Client: What chemical problem does this site pose?

Consultant: The target is the N-terminal part of a MaoC-like dehydratase domain-containing protein from Chloroflexota. It presents a strand edge with backbone groups available for hydrogen bonding, beside hydrophobic patches bordered by acidic side chains. A binder has to cover the oily surface while satisfying the polar groups it buries.

Client: Here is the target: MNVLDAEIGQNYGPYELKFEDKNINDYINCVTFPENKEIYNEYLPPFLVIALALSNLIEEIQLFNIGLEAVHSGQEVTWNREIYSNEIIYAKGKLSSKKSIKKSLFLVFLVEYTDKKDEIVGSSVSKIILNEK

And the starting minibinder, of 91 residues: MKYALRIRFDAKISLGDLEIDISMDFEFEIEDEDEDEEEKEEIRERLERQQKDYKIEAALLALEWQLEKQGEPIDFGSINELFKEVRARLR

Backbone model:
Amino acid sequence: MNVLDAEIGQNYGPYELKFEDKNINDYINCVTFPENKEIYNEYLPPFLVIALALSNLIEEIQLFNIGLEAVHSGQEVTWNREIYSNEIIYAKGKLSSKKSIKKSLFLVFLVEYTDKKDEIVGSSVSKIILNEK
Amino acid sequence: MKYALRIRFDAKISLGDLEIDISMDFEFEIEDEDEDEEEKEEIRERLERQQKDYKIEAALLALEWQLEKQGEPIDFGSINELFKEVRARLR
Repeated sequence: MNVLDAEIGQNYGPYELKFEDKNINDYINCVTFPENKEIYNEYLPPFLVIALALSNLIEEIQLFNIGLEAVHSGQEVTWNREIYSNEIIYAKGKLSSKKSIKKSLFLVFLVEYTDKKDEIVGSSVSKIILNEK
Repeated sequence: MKYALRIRFDAKISLGDLEIDISMDFEFEIEDEDEDEEEKEEIRERLERQQKDYKIEAALLALEWQLEKQGEPIDFGSINELFKEVRARLR
């Protein structure tokens, strides 16, 4: 079901997020300064976790298949601890706000992140604007 | 170990030539009662060093949908060249 038909409170996922492929290494090389590289041998960059969760969410809601232009207009994240580079994290999403203003649709998604012990390690808020092309 | 790292960005899109203005806030604190002082200082130093990386991560996250071809993975090789210039400006 695409997001146009979703109601506030709609749940998404859970998604299993794995951080082991070569694309993770390319991400780190792209977005980090060289003097910080050794940090990411042990810890993940905090926005990578969000990016993977959003990638899964975007596919589930078919965001790019509804004929509207999507803008990632805002993002918040709170982490309760550093995430280890080879750790598995689970993400659950919820549509928390959906408002139409003129020809634009404003969406807010809440995402909760847990570890393998089902302990909460963080949360995020993603703000998306859908516009007519 | 417990801490709170809050990162926020807001993006503004201009029509025509796509232009994104990103405003970012960073805020972190480490709870004193849960950790010894040496470990807390190590975490604080590590988080402070990473703040400039966070700016680049946020920029990628805000722009990735405009950079990504639909149905194909992001080409980090091409994006990396773009972001080398961004990192030079943030030093």

How does it sit?

Consultant: Its first strand pairs with the target's edge from Ser73 to Asn80. Its first helix crosses target Phe33, Tyr27 and Phe47 to reach Phe64, and its second rests near target Cys30. All structures and outcomes here are computed, and none of these binders has been made or assayed.

Client: Taking that as the baseline, what does p.Glu57Tyr/p.Phe83Ile do?

Consultant: This candidate is less likely to bind, by the model. In the binder's first helix, Glu57 hydrogen-bonds to target Tyr27 and the backbone of Phe47 and Leu48, while Phe83, in the second, lies against target Cys30 and Val31. The mutant cannot be placed reliably. Tyrosine may be too bulky, or isoleucine may cover too little, but the two cannot be separated.

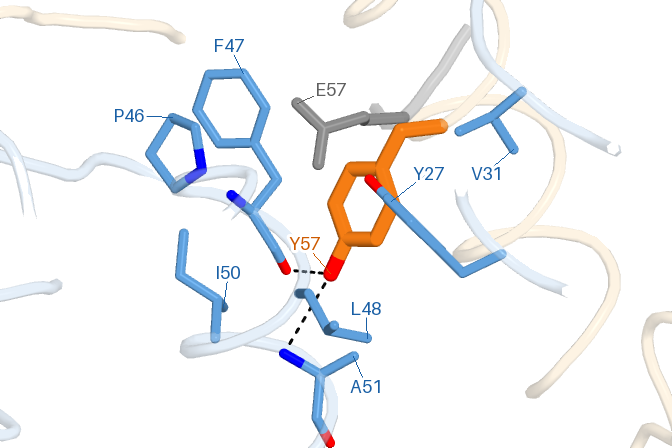
Close-up of p.Glu57Tyr near target Tyr27, Val31 and Phe47, with the old side chain gray, the new one orange and target residues blue. In every panel, a dashed line is a polar contact in that particular model; a bond that most other predictions lack is treated as absent in the text.

Client: And p.Ala4Leu/p.Leu5Ala, in the first strand?

Consultant: Predicted binding is about the same. Binder Leu4 packs against target Thr78, where alanine only grazed Trp79, but Ala5 loses the backbone hydrogen bond that Leu5 makes with Trp79. The two effects may offset each other.

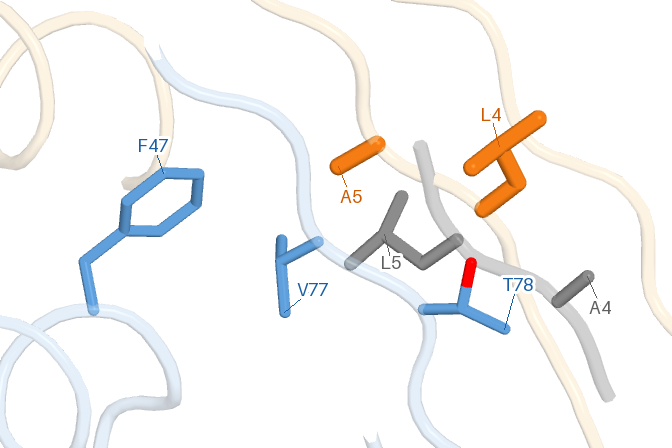
Close-up of p.Ala4Leu/p.Leu5Ala with target Phe47, Val77 and Thr78, the old binder overlaid on the new pose.

Client: What about p.Arg49Lys/p.Arg91Thr?

Consultant: The model sees little difference. Binder Arg49, in the first helix, bonds to target Glu35, Asn36 and Glu38, whereas lysine keeps only a backbone hydrogen bond to Asn36. At the binder's tail, Thr91 gives up arginine's salt bridge to Glu35. These charge pairs seem dispensable, perhaps because water competes for them.

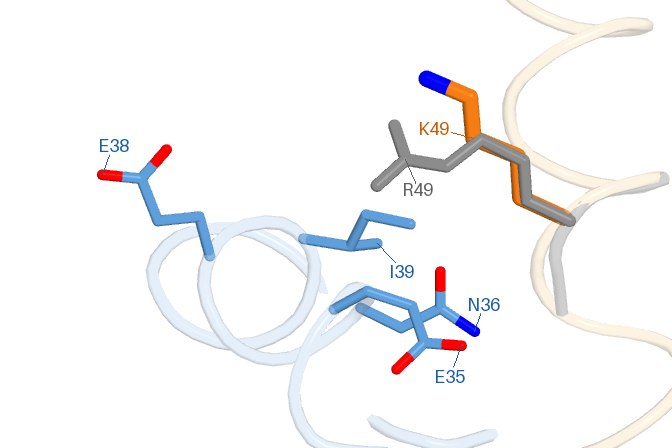
Close-up of p.Arg49Lys with target Glu35, Asn36, Glu38 and Ile39.

Client: How does the charge reversal p.Glu68Arg fare?

Consultant: It is neutral in silico. Binder Glu68, late in the first helix, has no persistent contact, and arginine only brushes target Ile58 and Phe64. In this pose, neither appears engaged enough to matter.

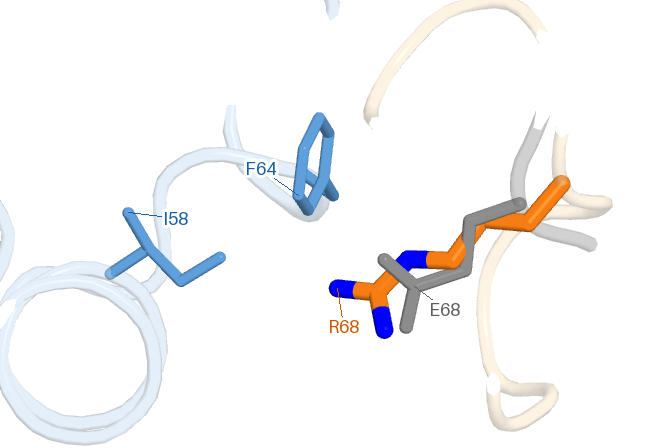
Close-up of p.Glu68Arg with target Ile58 and Phe64.

Client: And p.Arg46Leu?

Consultant: No real change in affinity is expected. Binder Arg46, in the first helix, packs against target Ile39 and Tyr43 and forms a salt bridge with Glu82. Leucine retains only the Ile39 contact, which suggests that a nonpolar touch suffices here.

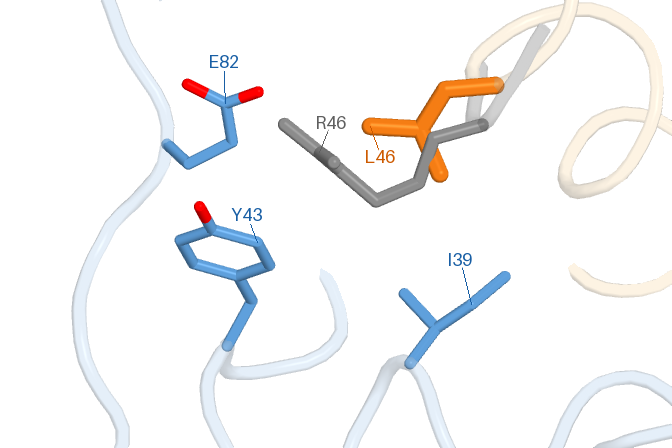
Close-up of p.Arg46Leu with target Ile39, Tyr43 and Glu82.

Client: Back in the strand, what comes of p.Ile7Gln/p.Asp10Ala?

Consultant: It performs much like the baseline in silico. Binder Ile7 packs against target Phe47 and Val77 and pairs with the Val77 backbone, while Asp10 skims Ser73 and Gly74. Neither replacement holds a lasting contact, and binder Tyr3 loses some of its own. The contacts do not explain why this costs so little.

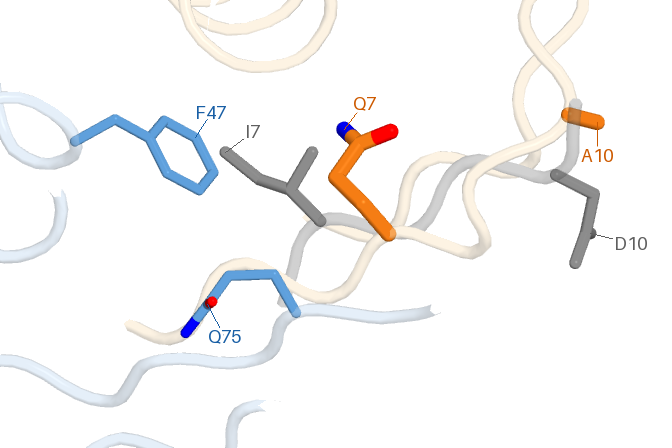
Close-up of p.Ile7Gln/p.Asp10Ala with target Phe47 and Gln75, the old binder overlaid on the new pose.

Client: What does p.Ala4Gln/p.Trp65Phe bring?

Consultant: Neither a predicted gain nor a loss. Binder Gln4 adds a hydrogen bond to target Asn80. In the first helix, Phe65 reaches the same target residues as tryptophan: Ile58, Leu63, Phe64, Ala70, Val71, His72 and Ile128. A single ring seems enough for this largely hydrophobic pocket.

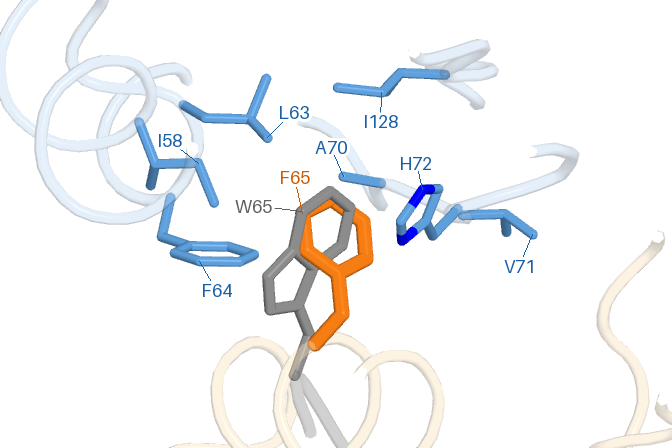
Close-up of p.Trp65Phe among target Ile58, Leu63, Phe64, Ala70, Val71, His72 and Ile128.

Client: And p.Arg8Lys?

Consultant: Binding is expected to stay level. Both side chains lie against target Glu76 from the binder's first strand, and both are long and positive, so the swap probably preserves what this acidic neighbor needs.

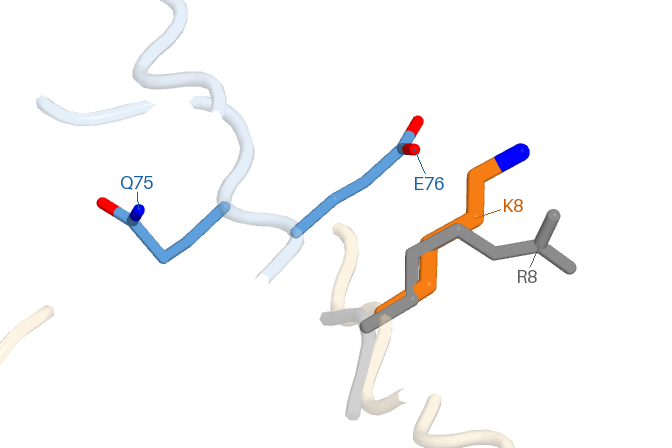
Close-up of p.Arg8Lys with target Gln75 and Glu76.

Client: How about p.Met1Gly/p.Ile7Thr?

Consultant: The prediction hardly moves. Binder residue 1 is only marginally in contact either way. Thr7, branched like isoleucine, still meets target Phe47 and trades Val77 for Gln75. Together with the glutamine candidate, this suggests that position 7 tolerates polar side chains.

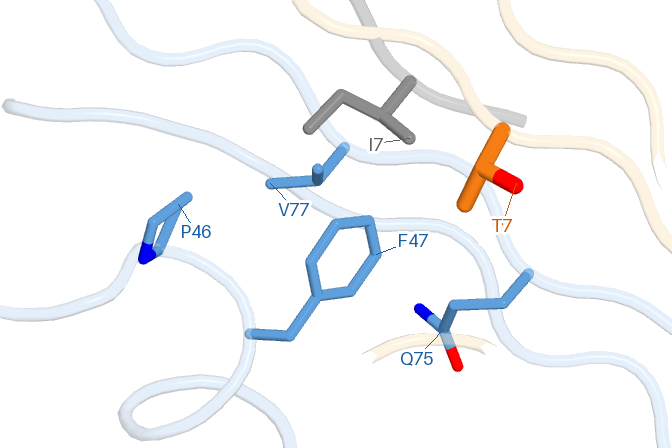
Close-up of p.Ile7Thr with target Pro46, Phe47, Gln75 and Val77.

Client: In the second helix, what does p.Arg87Lys do?

Consultant: It is about as likely to bind, by the model. Binder Arg87 hydrogen-bonds to the backbone of target Cys30 and leans on Phe33. Lysine does both, and adds Val31 and the backbones of Asn29 and Thr32. Either positive group can donate to backbone carbonyls, and the extra contacts bring no evident advantage.

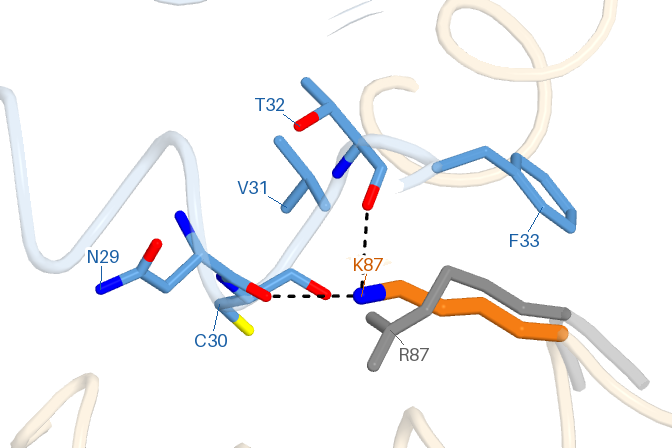
Close-up of p.Arg87Lys with target Asn29, Cys30, Val31, Thr32 and Phe33.

Client: What about p.Glu57Gln/p.Trp65Phe?

Consultant: That is a large predicted gain, and both mutations enter the baseline. Binder Gln57 still packs against target Tyr27, Val31 and Phe47 and bonds to the Phe47 backbone, though glutamate's hydrogen bonds to Tyr27 and Leu48 go. Phe65 keeps its pocket contacts except Ile128. Elsewhere, binder Tyr54 reaches target Phe47, and binder Glu68 engages Ser55 and Phe64.

Since Phe65 made no difference alongside Gln4, I suspect position 57, although it is never changed alone. Burying a charge among hydrophobic residues is costly, and a neutral amide of similar size could ease that cost while still hydrogen-bonding.

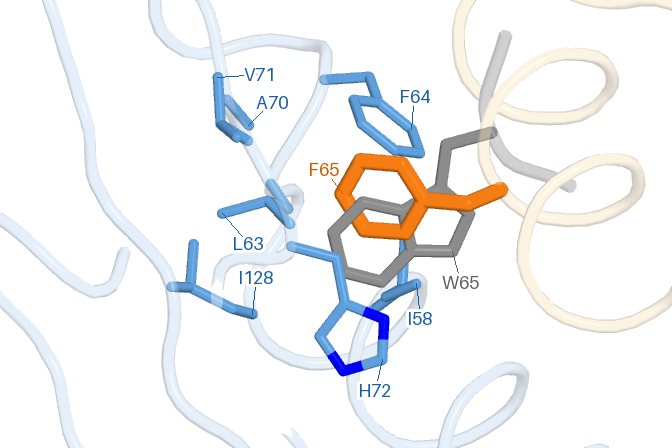
Close-up of p.Trp65Phe with target Ile58, Leu63, Phe64, Ala70, Val71, His72 and Ile128.

Client: From that baseline, how does p.Lys69Ala/p.Asn80Lys do?

Consultant: It is expected to reduce affinity, so it is dropped. Binder Lys69 forms a salt bridge with target Glu69 and a hydrogen bond to the Ala70 backbone. Alanine can make neither and keeps only the Phe64 contact. In the second helix, binder Asn80 rests on target Cys30, which lysine scarcely reaches. Either change could be responsible.

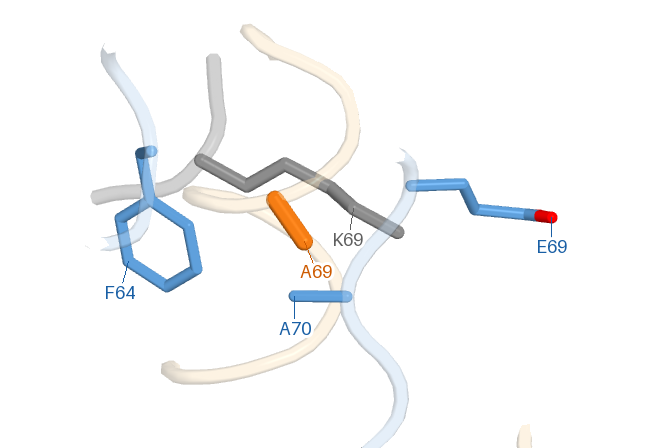
Close-up of p.Lys69Ala with target Phe64, Glu69 and Ala70.

Client: And p.Ala4Glu alone?

Consultant: It outperforms the baseline in silico and is carried forward. Binder Ala4 only grazes target Trp79, while glutamate packs against Thr78 on the paired strand. Leucine also reached Thr78 without a net gain, and glutamine brought none either, though both came with other mutations on an earlier baseline. The charge may contribute, but no salt bridge appears to account for it.

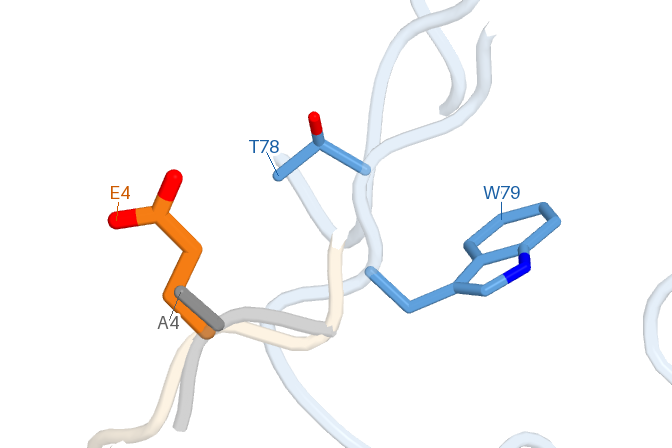
Close-up of p.Ala4Glu with target Thr78 and Trp79.

Client: What does p.Glu68Arg do on this background?

Consultant: Here it is expected to hurt, and glutamate stays. Binder Glu68 now packs against target Phe64. Arginine keeps that contact and adds Ile58 and a hydrogen bond to Ser55, but binder Lys69 loses Phe64 and binder Met24 loses target Phe47. The longer side chain may disturb its neighbors now that this end of the helix is engaged, which would fit its earlier lack of effect.

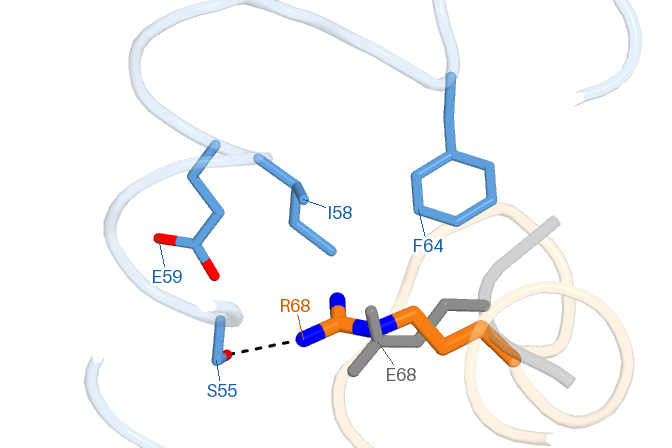
Close-up of p.Glu68Arg with target Ser55, Ile58, Glu59 and Phe64.

Client: And p.Glu4Gln/p.Tyr54Ile?

Consultant: The predicted loss is large, and the baseline stands. Binder Gln4 has only a faint touch on target Thr78, where glutamate packed. Ile54, in the first helix, still meets target Pro46 and Phe47, though it lacks tyrosine's broad ring. The strand pairing also slips, with binder Leu5 bonding to target Val77 instead of Trp79, and binder Tyr3 leaving Asn80 and Arg81. That shift may be the cost, but I cannot assign it to one mutation.

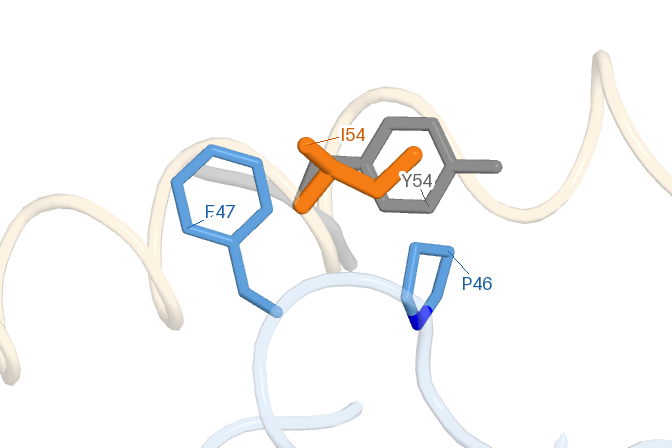
Close-up of p.Tyr54Ile with target Pro46 and Phe47.

Client: What happens with p.Phe9Met/p.Asn80Lys?

Consultant: This candidate underperforms by a wide margin in silico and is not kept. In the strand, binder Met9 preserves the backbone pairing with target Gln75 but loses phenylalanine's contact with Phe47. Binder Met24 also leaves Phe47, and Gln57 no longer bonds to its backbone. Binder Lys80 loses even asparagine's slight touch on Asn29 and Cys30. Uncovering Phe47 is a plausible cause, but Lys80 appears in both this loss and an earlier one, so it may share the blame.

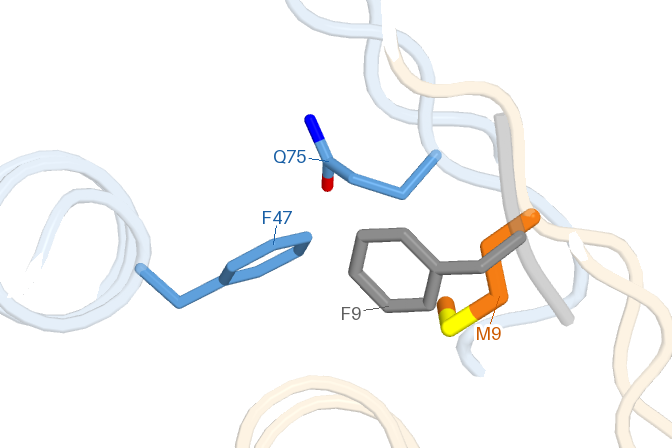
Close-up of p.Phe9Met with target Phe47 and Gln75.

Client: Which design comes out best overall?

Consultant: The one carrying p.Ala4Glu/p.Glu57Gln/p.Trp65Phe. It has a confidently modelled interface and is far more likely to bind than the start, by the model.

Its sequence is: MKYELRIRFDAKISLGDLEIDISMDFEFEIEDEDEDEEEKEEIRERLERQQKDYKIQAALLALEFQLEKQGEPIDFGSINELFKEVRARLR

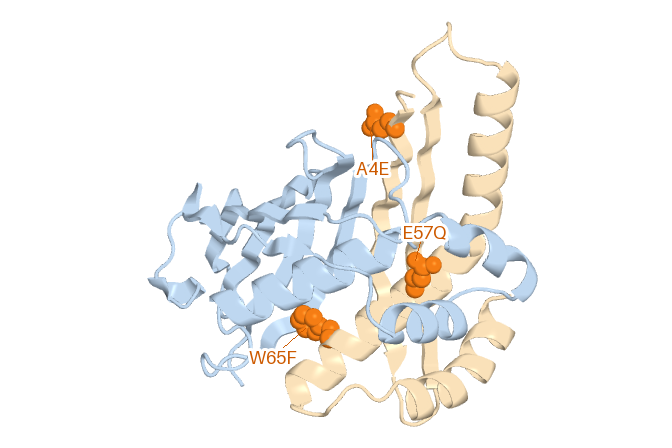
The whole final complex, with the target pale blue, the binder pale orange and side chains that differ from the start as orange spheres.

Client: So what does this target want from a binder?

Consultant: The predictions favor a strand paired in register with target Gln75, Val77 and Trp79, with glutamate at binder position 4 against Thr78. They favor a well-covered target Phe47, with aromatic rings at binder positions 9 and 54 and neutral glutamine at 57. A ring at 65 fills the pocket by target Phe64, with Glu68 and Lys69 beside it, and binder Phe83 covers Cys30 and Val31. Several of these preferences rest on paired mutations.

Binder positions 7, 8, 46, 49, 87 and 91 look more forgiving. The predictions argue against arginine at 68 once that region is engaged, and, less certainly, against a charge or bulky ring at 57, lysine at 80, and removing the rings at 9, 54 or 83 or the lysine at 69.